# Mutating a nanobody against a DUF1722 protein

The target is a bacterial DUF1722 domain-containing protein.

Target sequence: MNDNKKISQKLWAQNKYLVLSKSQKIYKDIRALLKKEDIAPDEVQLLIDQAIKLEENPKEVINSLQHIWGYFKNCAEKNAKEKFLNMIELYKYGKINKKEILIYLLTLLKKYPNKYLEDSNIFKEEEN

Starting nanobody, numbered sequentially along the chain: EVQLVESGGGLVQAGGSLRLSCVASGITLSDSILAWYRQPPGNERDWVATISIFNTKYADSVKGRFTVSRDNAKNTLYLQMNSLEPEDTATYYCWDIDDNIWGQGTLVTVSS

Structure prediction before any mutation:
Amino acid sequence: MNDNKKISQKLWAQNKYLVLSKSQKIYKDIRALLKKEDIAPDEVQLLIDQAIKLEENPKEVINSLQHIWGYFKNCAEKNAKEKFLNMIELYKYGKINKKEILIYLLTLLKKYPNKYLEDSNIFKEEEN
Amino acid sequence: EVQLVESGGGLVQAGGSLRLSCVASGITLSDSILAWYRQPPGNERDWVATISIFNTKYADSVKGRFTVSRDNAKNTLYLQMNSLEPEDTATYYCWDIDDNIWGQGTLVTVSS
């Protein structure tokens, strides 16, 4: 694997849940781009930057957060799922912010470590 | 045992004020996401407000009239209700979202 492909795959791994939280279309476009043998990291970064600039869309955010929840569904306690579902419902109707759910998922990640999620930039998008 | 107990409800004239309390035992509220809901007679529970360590949000119908606060030393959630209207008549419940525990409610009646 050449250096460009390695850099592009690492860049994608760090950003795929952030991108999914913004646009399923751009998510699929980057996956298609990464199938090419001669990809440039700049092409991947350009699409990531386009996704980051999009306004928050609750449907896309919920979809991404549910994918992240999938890492915990088999190891987390029963009340953890109930709390996650309650927070998703509240977020859906504007009763809490996305930040609340991301913080909760970070507490789960501390209890059930996963290196892939630990390196994900969706947890680092928080200003302040 | 874990409990949430609301108090401070009662009969009040329109334009009046009440302060509701929700006292927790068996859990600590300081880091919890907490909410007030109300159930008007014959209707479903309606969201009133949510408080976290980051922010507080209010339903449009109560903005500017109701204030949520937390006293961590007393392990208590408050709802200050000002400029009460007959439409605010309901049983008011506190909810600890983190633990998924509801109080039993306190009745507020606003007469015109």

All structures and binding outcomes here come from computed predictions of the interface, not from measurements.

## 1. Positions 52 and 97

The first mutant has glycine in place of Ser52 in CDR2 and phenylalanine in place of Ile97 in CDR3. The serine hydrogen-bonds to target Glu100, and the isoleucine touches target Leu90.

The pair tightens the binder's predicted hold and becomes the parent. Phe97 spreads across target Lys83, Asn86, Met87 and Leu90. Gly52 only grazes Glu100, but the backbone of binder Ile53 and Phe54 now hydrogen-bonds to it. Glycine may let the loop close around that carboxylate, though neither mutation can be credited alone.

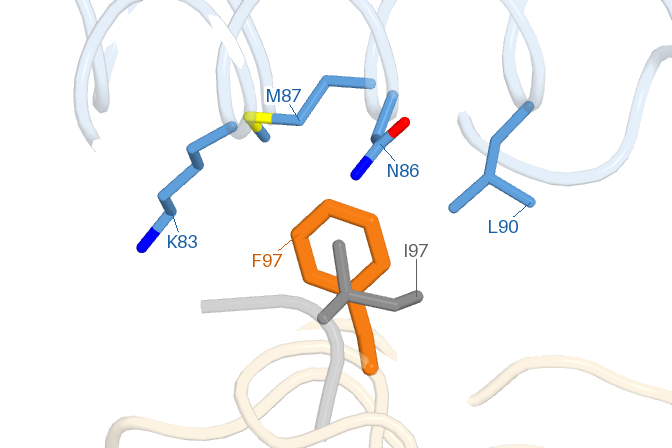
Phenylalanine (orange) in place of Ile97 (gray), with target Lys83, Asn86, Met87 and Leu90 (blue). These views use one predicted model apiece and draw its polar contacts as dashes; some don't hold up in repeat predictions, and the text doesn't count them.

## 2. Positions 53 and 55

Next come glutamate in place of Ile53 and serine in place of Asn55. Both old residues bond to target Glu100 through their backbone, and Asn55 also hydrogen-bonds to target Asn97.

Should these be adopted, the target is expected to be held more weakly, so the parent stays. The backbone bonds survive, and Ser55 trades the Asn97 bond for another to Glu100. Glu53 may put negative charge too near that glutamate.

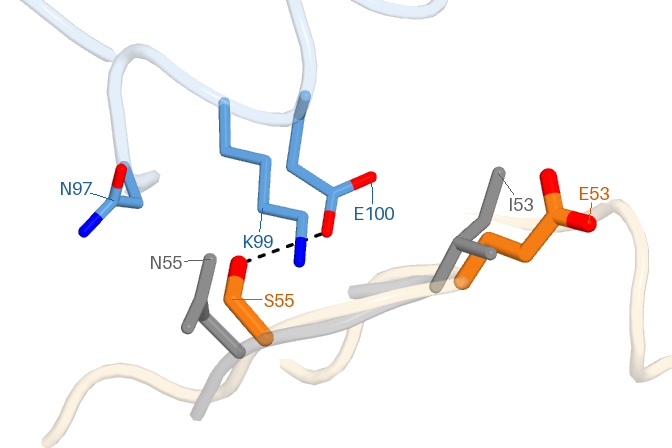
Serine in place of Asn55 and glutamate in place of Ile53, with target Asn97, Lys99 and Glu100.

## 3. Positions 55 and 99

Serine in place of Asn55, which bonds to target Asn97 and Glu100, is now paired with asparagine in place of Asp99, a CDR3 residue with no lasting target contact.

Following these mutations, predicted binding is enhanced, and both are kept. Ser55 rests against Asn97 and engages Glu100 with backbone and hydroxyl, while the binder's Asn99 makes no steady contact. The added bond or the removed charge could be responsible. Since both mutants carry Ser55, Glu53 looks the likelier culprit in the previous one.

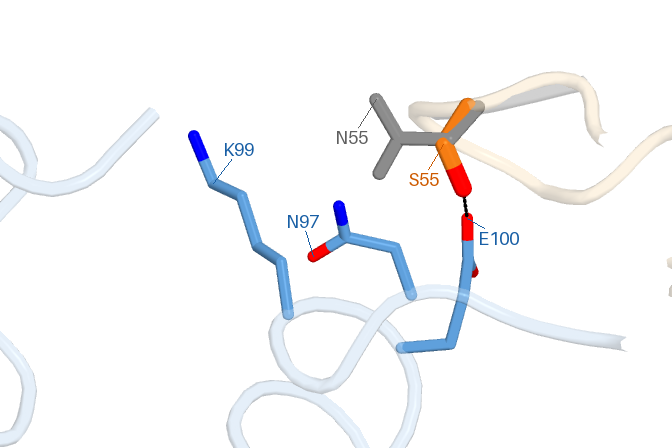
Serine in place of Asn55, with target Asn97, Lys99 and Glu100.

## 4. Position 55

This mutant has lysine in place of Ser55, whose hydroxyl bonds to target Glu100.

All told, it is predicted to bind about as well as the parent, which is retained. Lys55 keeps the backbone bond to Glu100 and the contact with target Asn97, and reaches the backbone of target Asn128. That new bond may offset the lost hydroxyl.

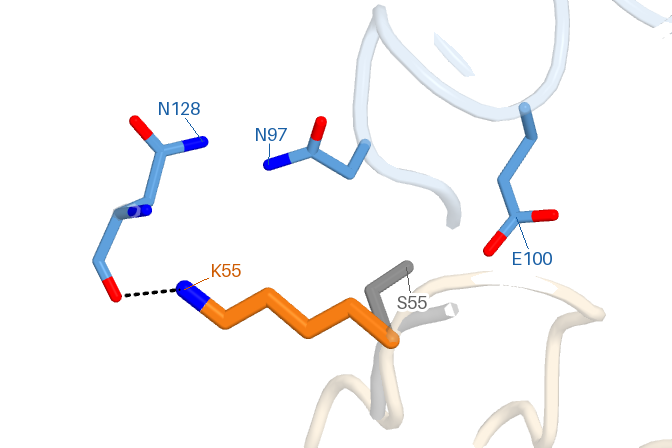
Lysine in place of Ser55, with target Asn97, Glu100 and Asn128.

## 5. Positions 52 and 57

Here CDR2 takes lysine in place of Gly52, which skims target Glu100, and glutamine in place of Lys57, which lies against target Lys95 and Ile96.

For this pair, predicted binding is far lower, and neither is kept. The binder cannot be placed reliably, so there are no new contacts to read. Lysine could complement Glu100 in charge but may not fit, and Gln57 may contribute too.

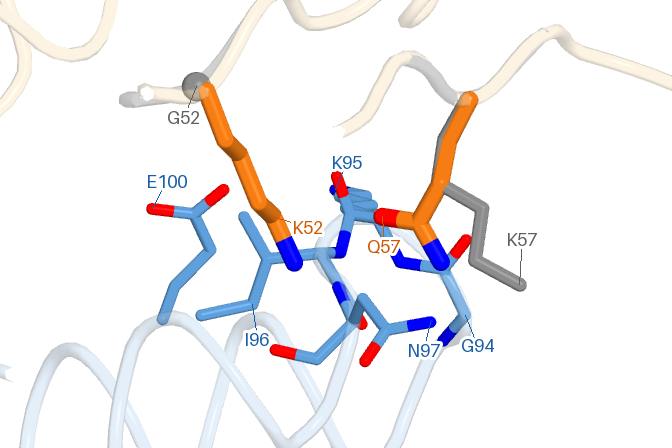
Glutamine in place of Lys57 and lysine in place of Gly52, laid onto the parent's pose beside target Gly94 to Asn97 and Glu100.

## 6. Position 57

Phenylalanine goes in place of Lys57, which leans on the target loop at Lys95 and Ile96.

This leaves the modelled hold much looser, and Lys57 stays. The ring retains those contacts and extends to target Asn97 and Glu100, but binder Ser55 loses its side-chain bond to Glu100, and binder Phe54 leaves target Lys99. The ring probably crowds the polar network, and it removes a positive charge from near the glutamate.

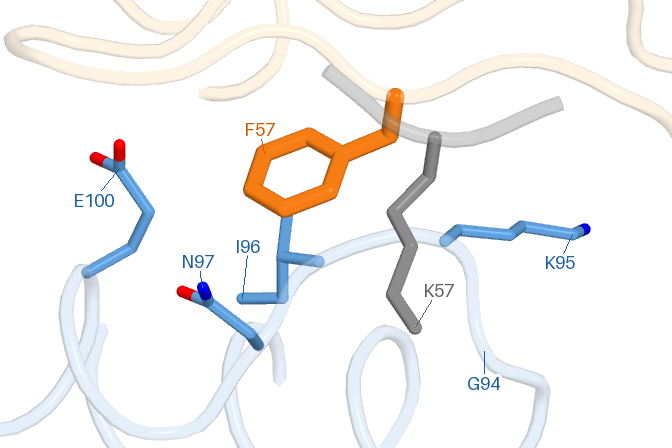
Phenylalanine in place of Lys57, with target Gly94 to Asn97 and Glu100.

## 7. Position 52

The mutation is histidine in place of Gly52, which makes only glancing contact with target Glu100.

With histidine adopted, the target is expected to be held far more weakly, so glycine remains. His52 hydrogen-bonds to Glu100, but binder Ile53, Phe54 and Ser55 all lose their backbone bonds to it. A side chain here seems to keep the carboxylate out of the loop, as Ser52 and Lys52 may also do.

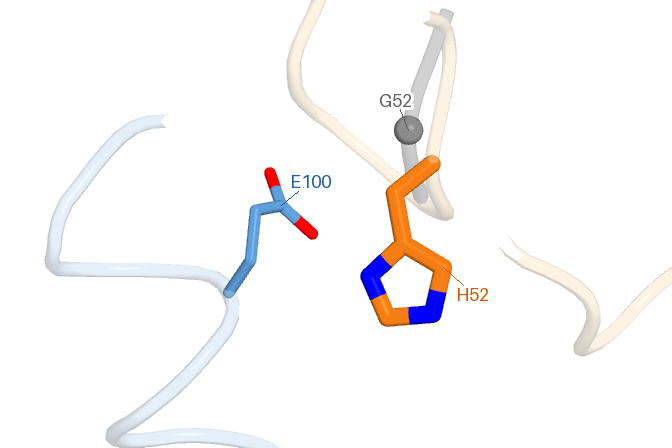
Histidine in place of Gly52, with target Glu100.

## 8. Positions 50 and 57

This mutant combines glutamine in place of Thr50 with leucine in place of Lys57. The CDR2 threonine hydrogen-bonds to the backbone of target Lys95, and the binder's lysine touches that residue and target Ile96.

Predicted binding is sharply reduced, and the parent stands. No dependable binding mode emerges. Glutamine may be too long to reproduce threonine's bond, and leucine lacks lysine's charge, but their effects cannot be separated.

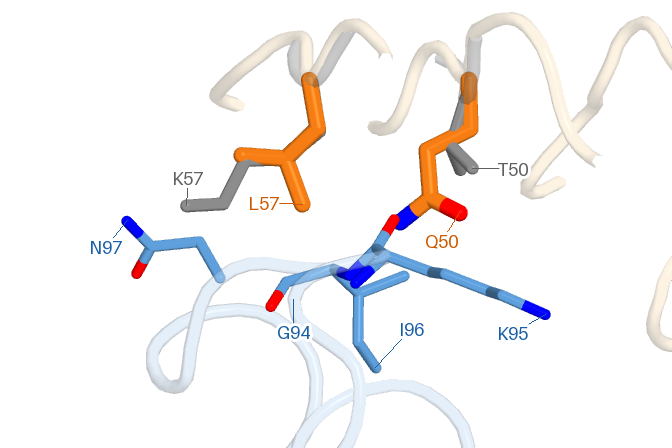
Leucine in place of Lys57 and glutamine in place of Thr50, laid onto the parent's pose beside target Gly94 to Asn97.

## 9. Positions 52 and 97

The mutations are phenylalanine in place of Gly52, beside target Glu100, and leucine in place of Phe97, which covers the target helix from Lys83 to Leu90.

Overall, this mutant is computed to bind far more weakly and is set aside. Its position on the target is uncertain. Given the histidine result, bulk at binder position 52 is the main suspect.

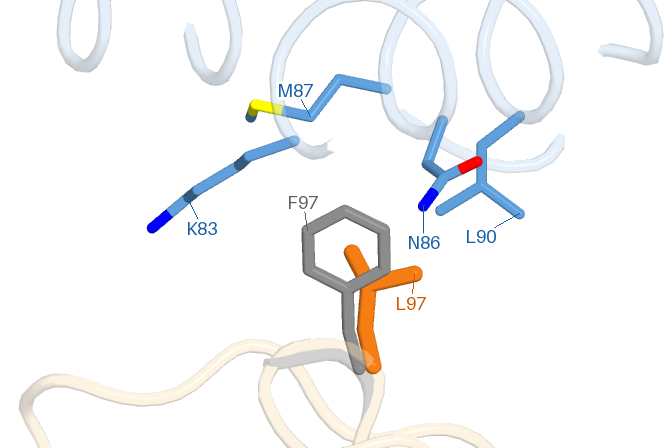
Leucine in place of Phe97, laid onto the parent's pose beside target Lys83, Asn86, Met87 and Leu90.

## 10. Positions 53 and 98

Histidine in place of Ile53 accompanies serine in place of Asp98. The isoleucine's backbone bonds to target Glu100, and the CDR3 aspartate forms a salt bridge with target Lys83.

For this mutant, expected binding is much lower, and both are dropped. His53 adds a side-chain bond to Glu100 while binder Ser55 loses its bonds there, and Ser98 scarcely reaches Lys83. The disturbed loop, the missing salt bridge or both could explain the loss.

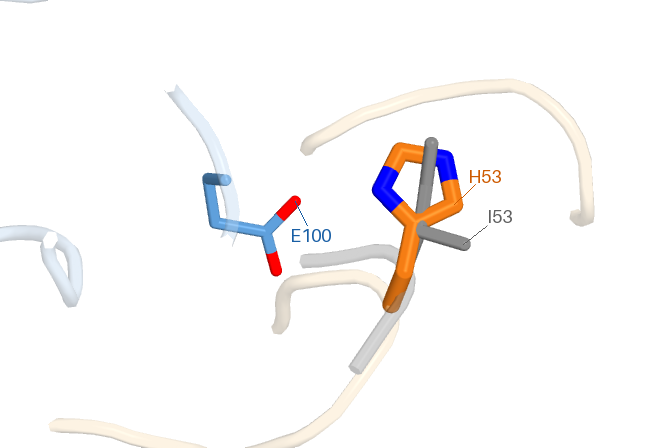
Histidine in place of Ile53, with target Glu100.

## 11. Position 57

Now tyrosine goes in place of Lys57, the neighbor of target Lys95 and Ile96.

The mutation leaves the predicted grip far looser, so lysine stays. Tyr57 hydrogen-bonds to target Asn97 and Glu100, yet binder Ser55 again loses its side-chain bond to Glu100. The added hydroxyl apparently cannot make up for a bulky ring or the lost charge.

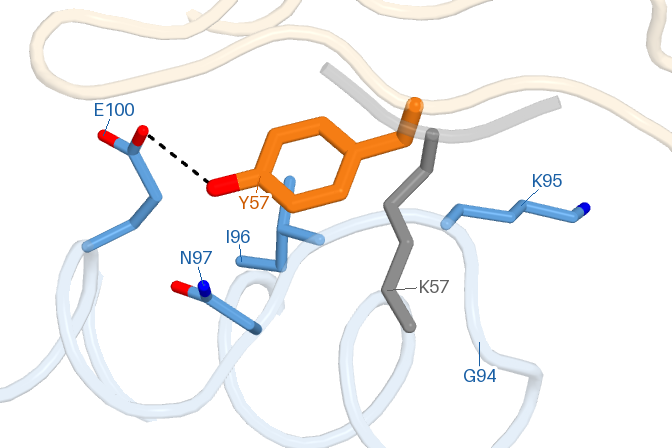
Tyrosine in place of Lys57, with target Gly94 to Asn97 and Glu100.

## 12. Position 54

This mutant has isoleucine in place of Phe54, which sits against target Lys99 and Ile103 and bonds to target Glu100 through its backbone.

With isoleucine, the target is expected to be held more tightly, and this becomes the parent. Ile54 makes the same contacts, so they do not explain the gain. A compact, branched side chain may simply fit this helical surface better.

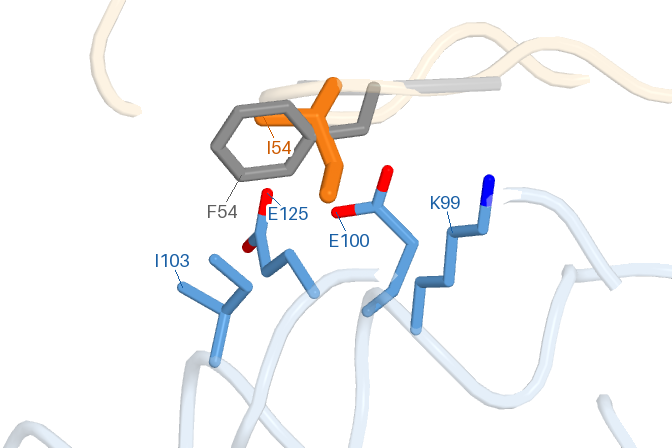
Isoleucine in place of Phe54, with target Lys99, Glu100, Ile103 and Glu125.

## 13. Position 97

Leucine in place of Phe97 is tried alone. The ring touches target Lys83, Asn86, Met87 and Leu90.

Following the mutation, predicted binding is essentially unaltered, and Phe97 is retained. Leucine covers the same residues, while binder Trp95 and Asp98 add contacts with Asn86 and Lys83. Aromaticity seems unnecessary, which further implicates Phe52 in mutant 9.

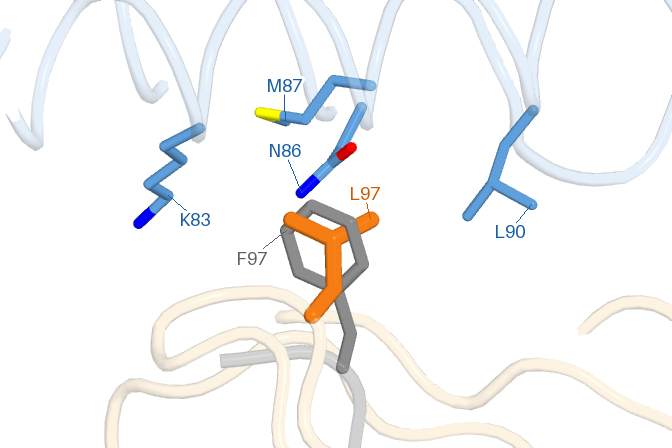
Leucine in place of Phe97, with target Lys83, Asn86, Met87 and Leu90.

## 14. Positions 50 and 55

Next are methionine in place of Thr50 and histidine in place of Ser55. The threonine bonds to the backbone of target Lys95 and touches target Ile96, while the serine engages target Asn97 and Glu100.

All told, the mutant is predicted to bind far more weakly and is discarded. It has no trustworthy placement. Methionine cannot supply threonine's hydroxyl, and position 55 tolerates lysine, so Met50 is the likelier cause, though His55 is not cleared.

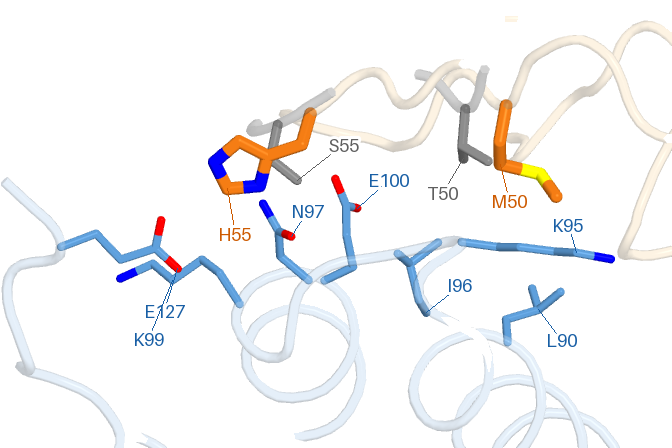
Histidine in place of Ser55 and methionine in place of Thr50, with target Leu90, Lys95 to Asn97, Lys99, Glu100 and Glu127.

## 15. Positions 53 and 97

Methionine in place of Ile53, whose backbone bonds to target Glu100, comes with glycine in place of Phe97, which spans target Lys83 to Leu90.

For these mutations, computed binding is lower, and the parent is unchanged. Met53 keeps the backbone bond and reaches target Ile103. Gly97 gives up the ring's contacts for a backbone bond to target Asn86. Glycine may make CDR3 too flexible, or methionine may unsettle CDR2.

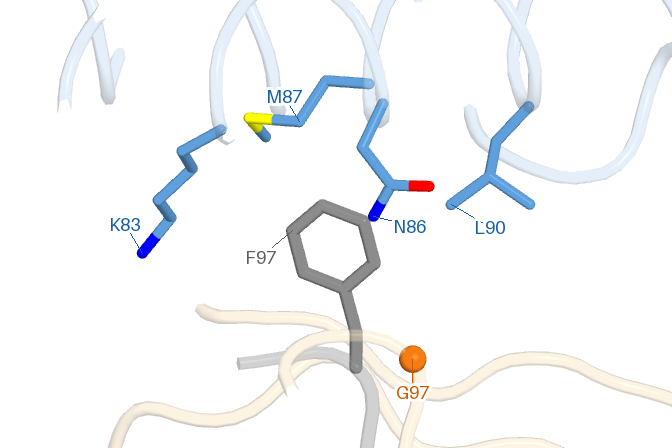
Glycine in place of Phe97, with target Lys83, Asn86, Met87 and Leu90.

## 16. Position 97

Alanine goes in place of Phe97, which lies across target Lys83, Asn86, Met87 and Leu90.

This leaves the predicted hold about as it was, and Phe97 stays. Ala97 bonds to Asn86 through its backbone, while binder Ile33, Trp95 and Asp98 pick up contacts with Met87, Asn86 and Lys83, respectively. Neighbors seem to compensate for the ring, so lost bulk alone probably does not explain mutant 15.

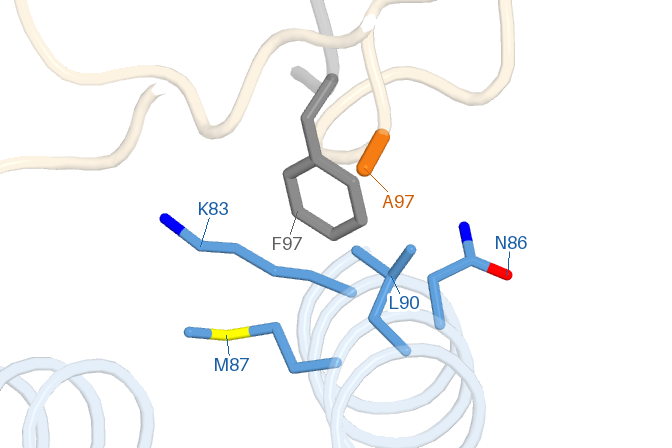
Alanine in place of Phe97, with target Lys83, Asn86, Met87 and Leu90.

## What this target wants

The best design is mutant 12, carrying Gly52, Ile54, Ser55, Phe97 and Asn99. Its interface is confidently modelled, and it is predicted to bind far better than the start.

Final sequence: EVQLVESGGGLVQAGGSLRLSCVASGITLSDSILAWYRQPPGNERDWVATIGIISTKYADSVKGRFTVSRDNAKNTLYLQMNSLEPEDTATYYCWDFDNNIWGQGTLVTVSS

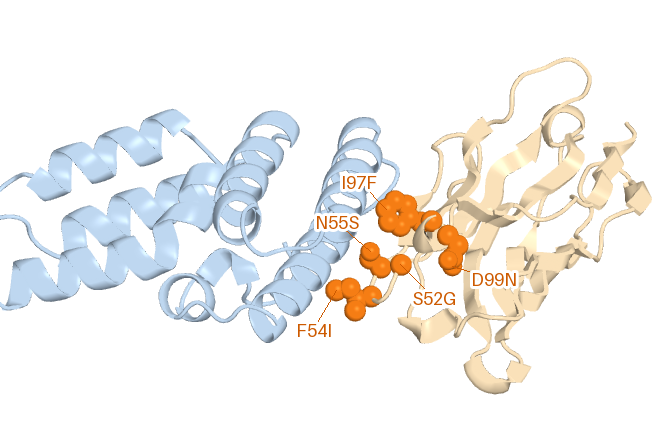
The final complex, with the target pale blue, the binder pale orange and side chains that differ from the start as orange spheres.

The predictions favor a CDR2 that cradles target Glu100 with the backbone of binder residues 53 to 55. That goes with glycine at 52, isoleucine at 53 and serine or lysine at 55. At 54, isoleucine is preferred to phenylalanine against target Lys99 and Ile103.

At the target loop around Lys95, they favor keeping binder Thr50 and Lys57 alongside framework Trp47, although Thr50 is never changed alone and Trp47 is untested. On the neighboring target helix, binder Trp95 meets Leu90 and binder Asp98 pairs with Lys83, while binder position 97 accepts phenylalanine, leucine or alanine.

The predictions disfavor bulk at binder position 52, aromatic rings at 57 and probably negative charge at 53. Above all, they argue against adding contacts to target Glu100 at the expense of the loop's existing hydrogen bonds.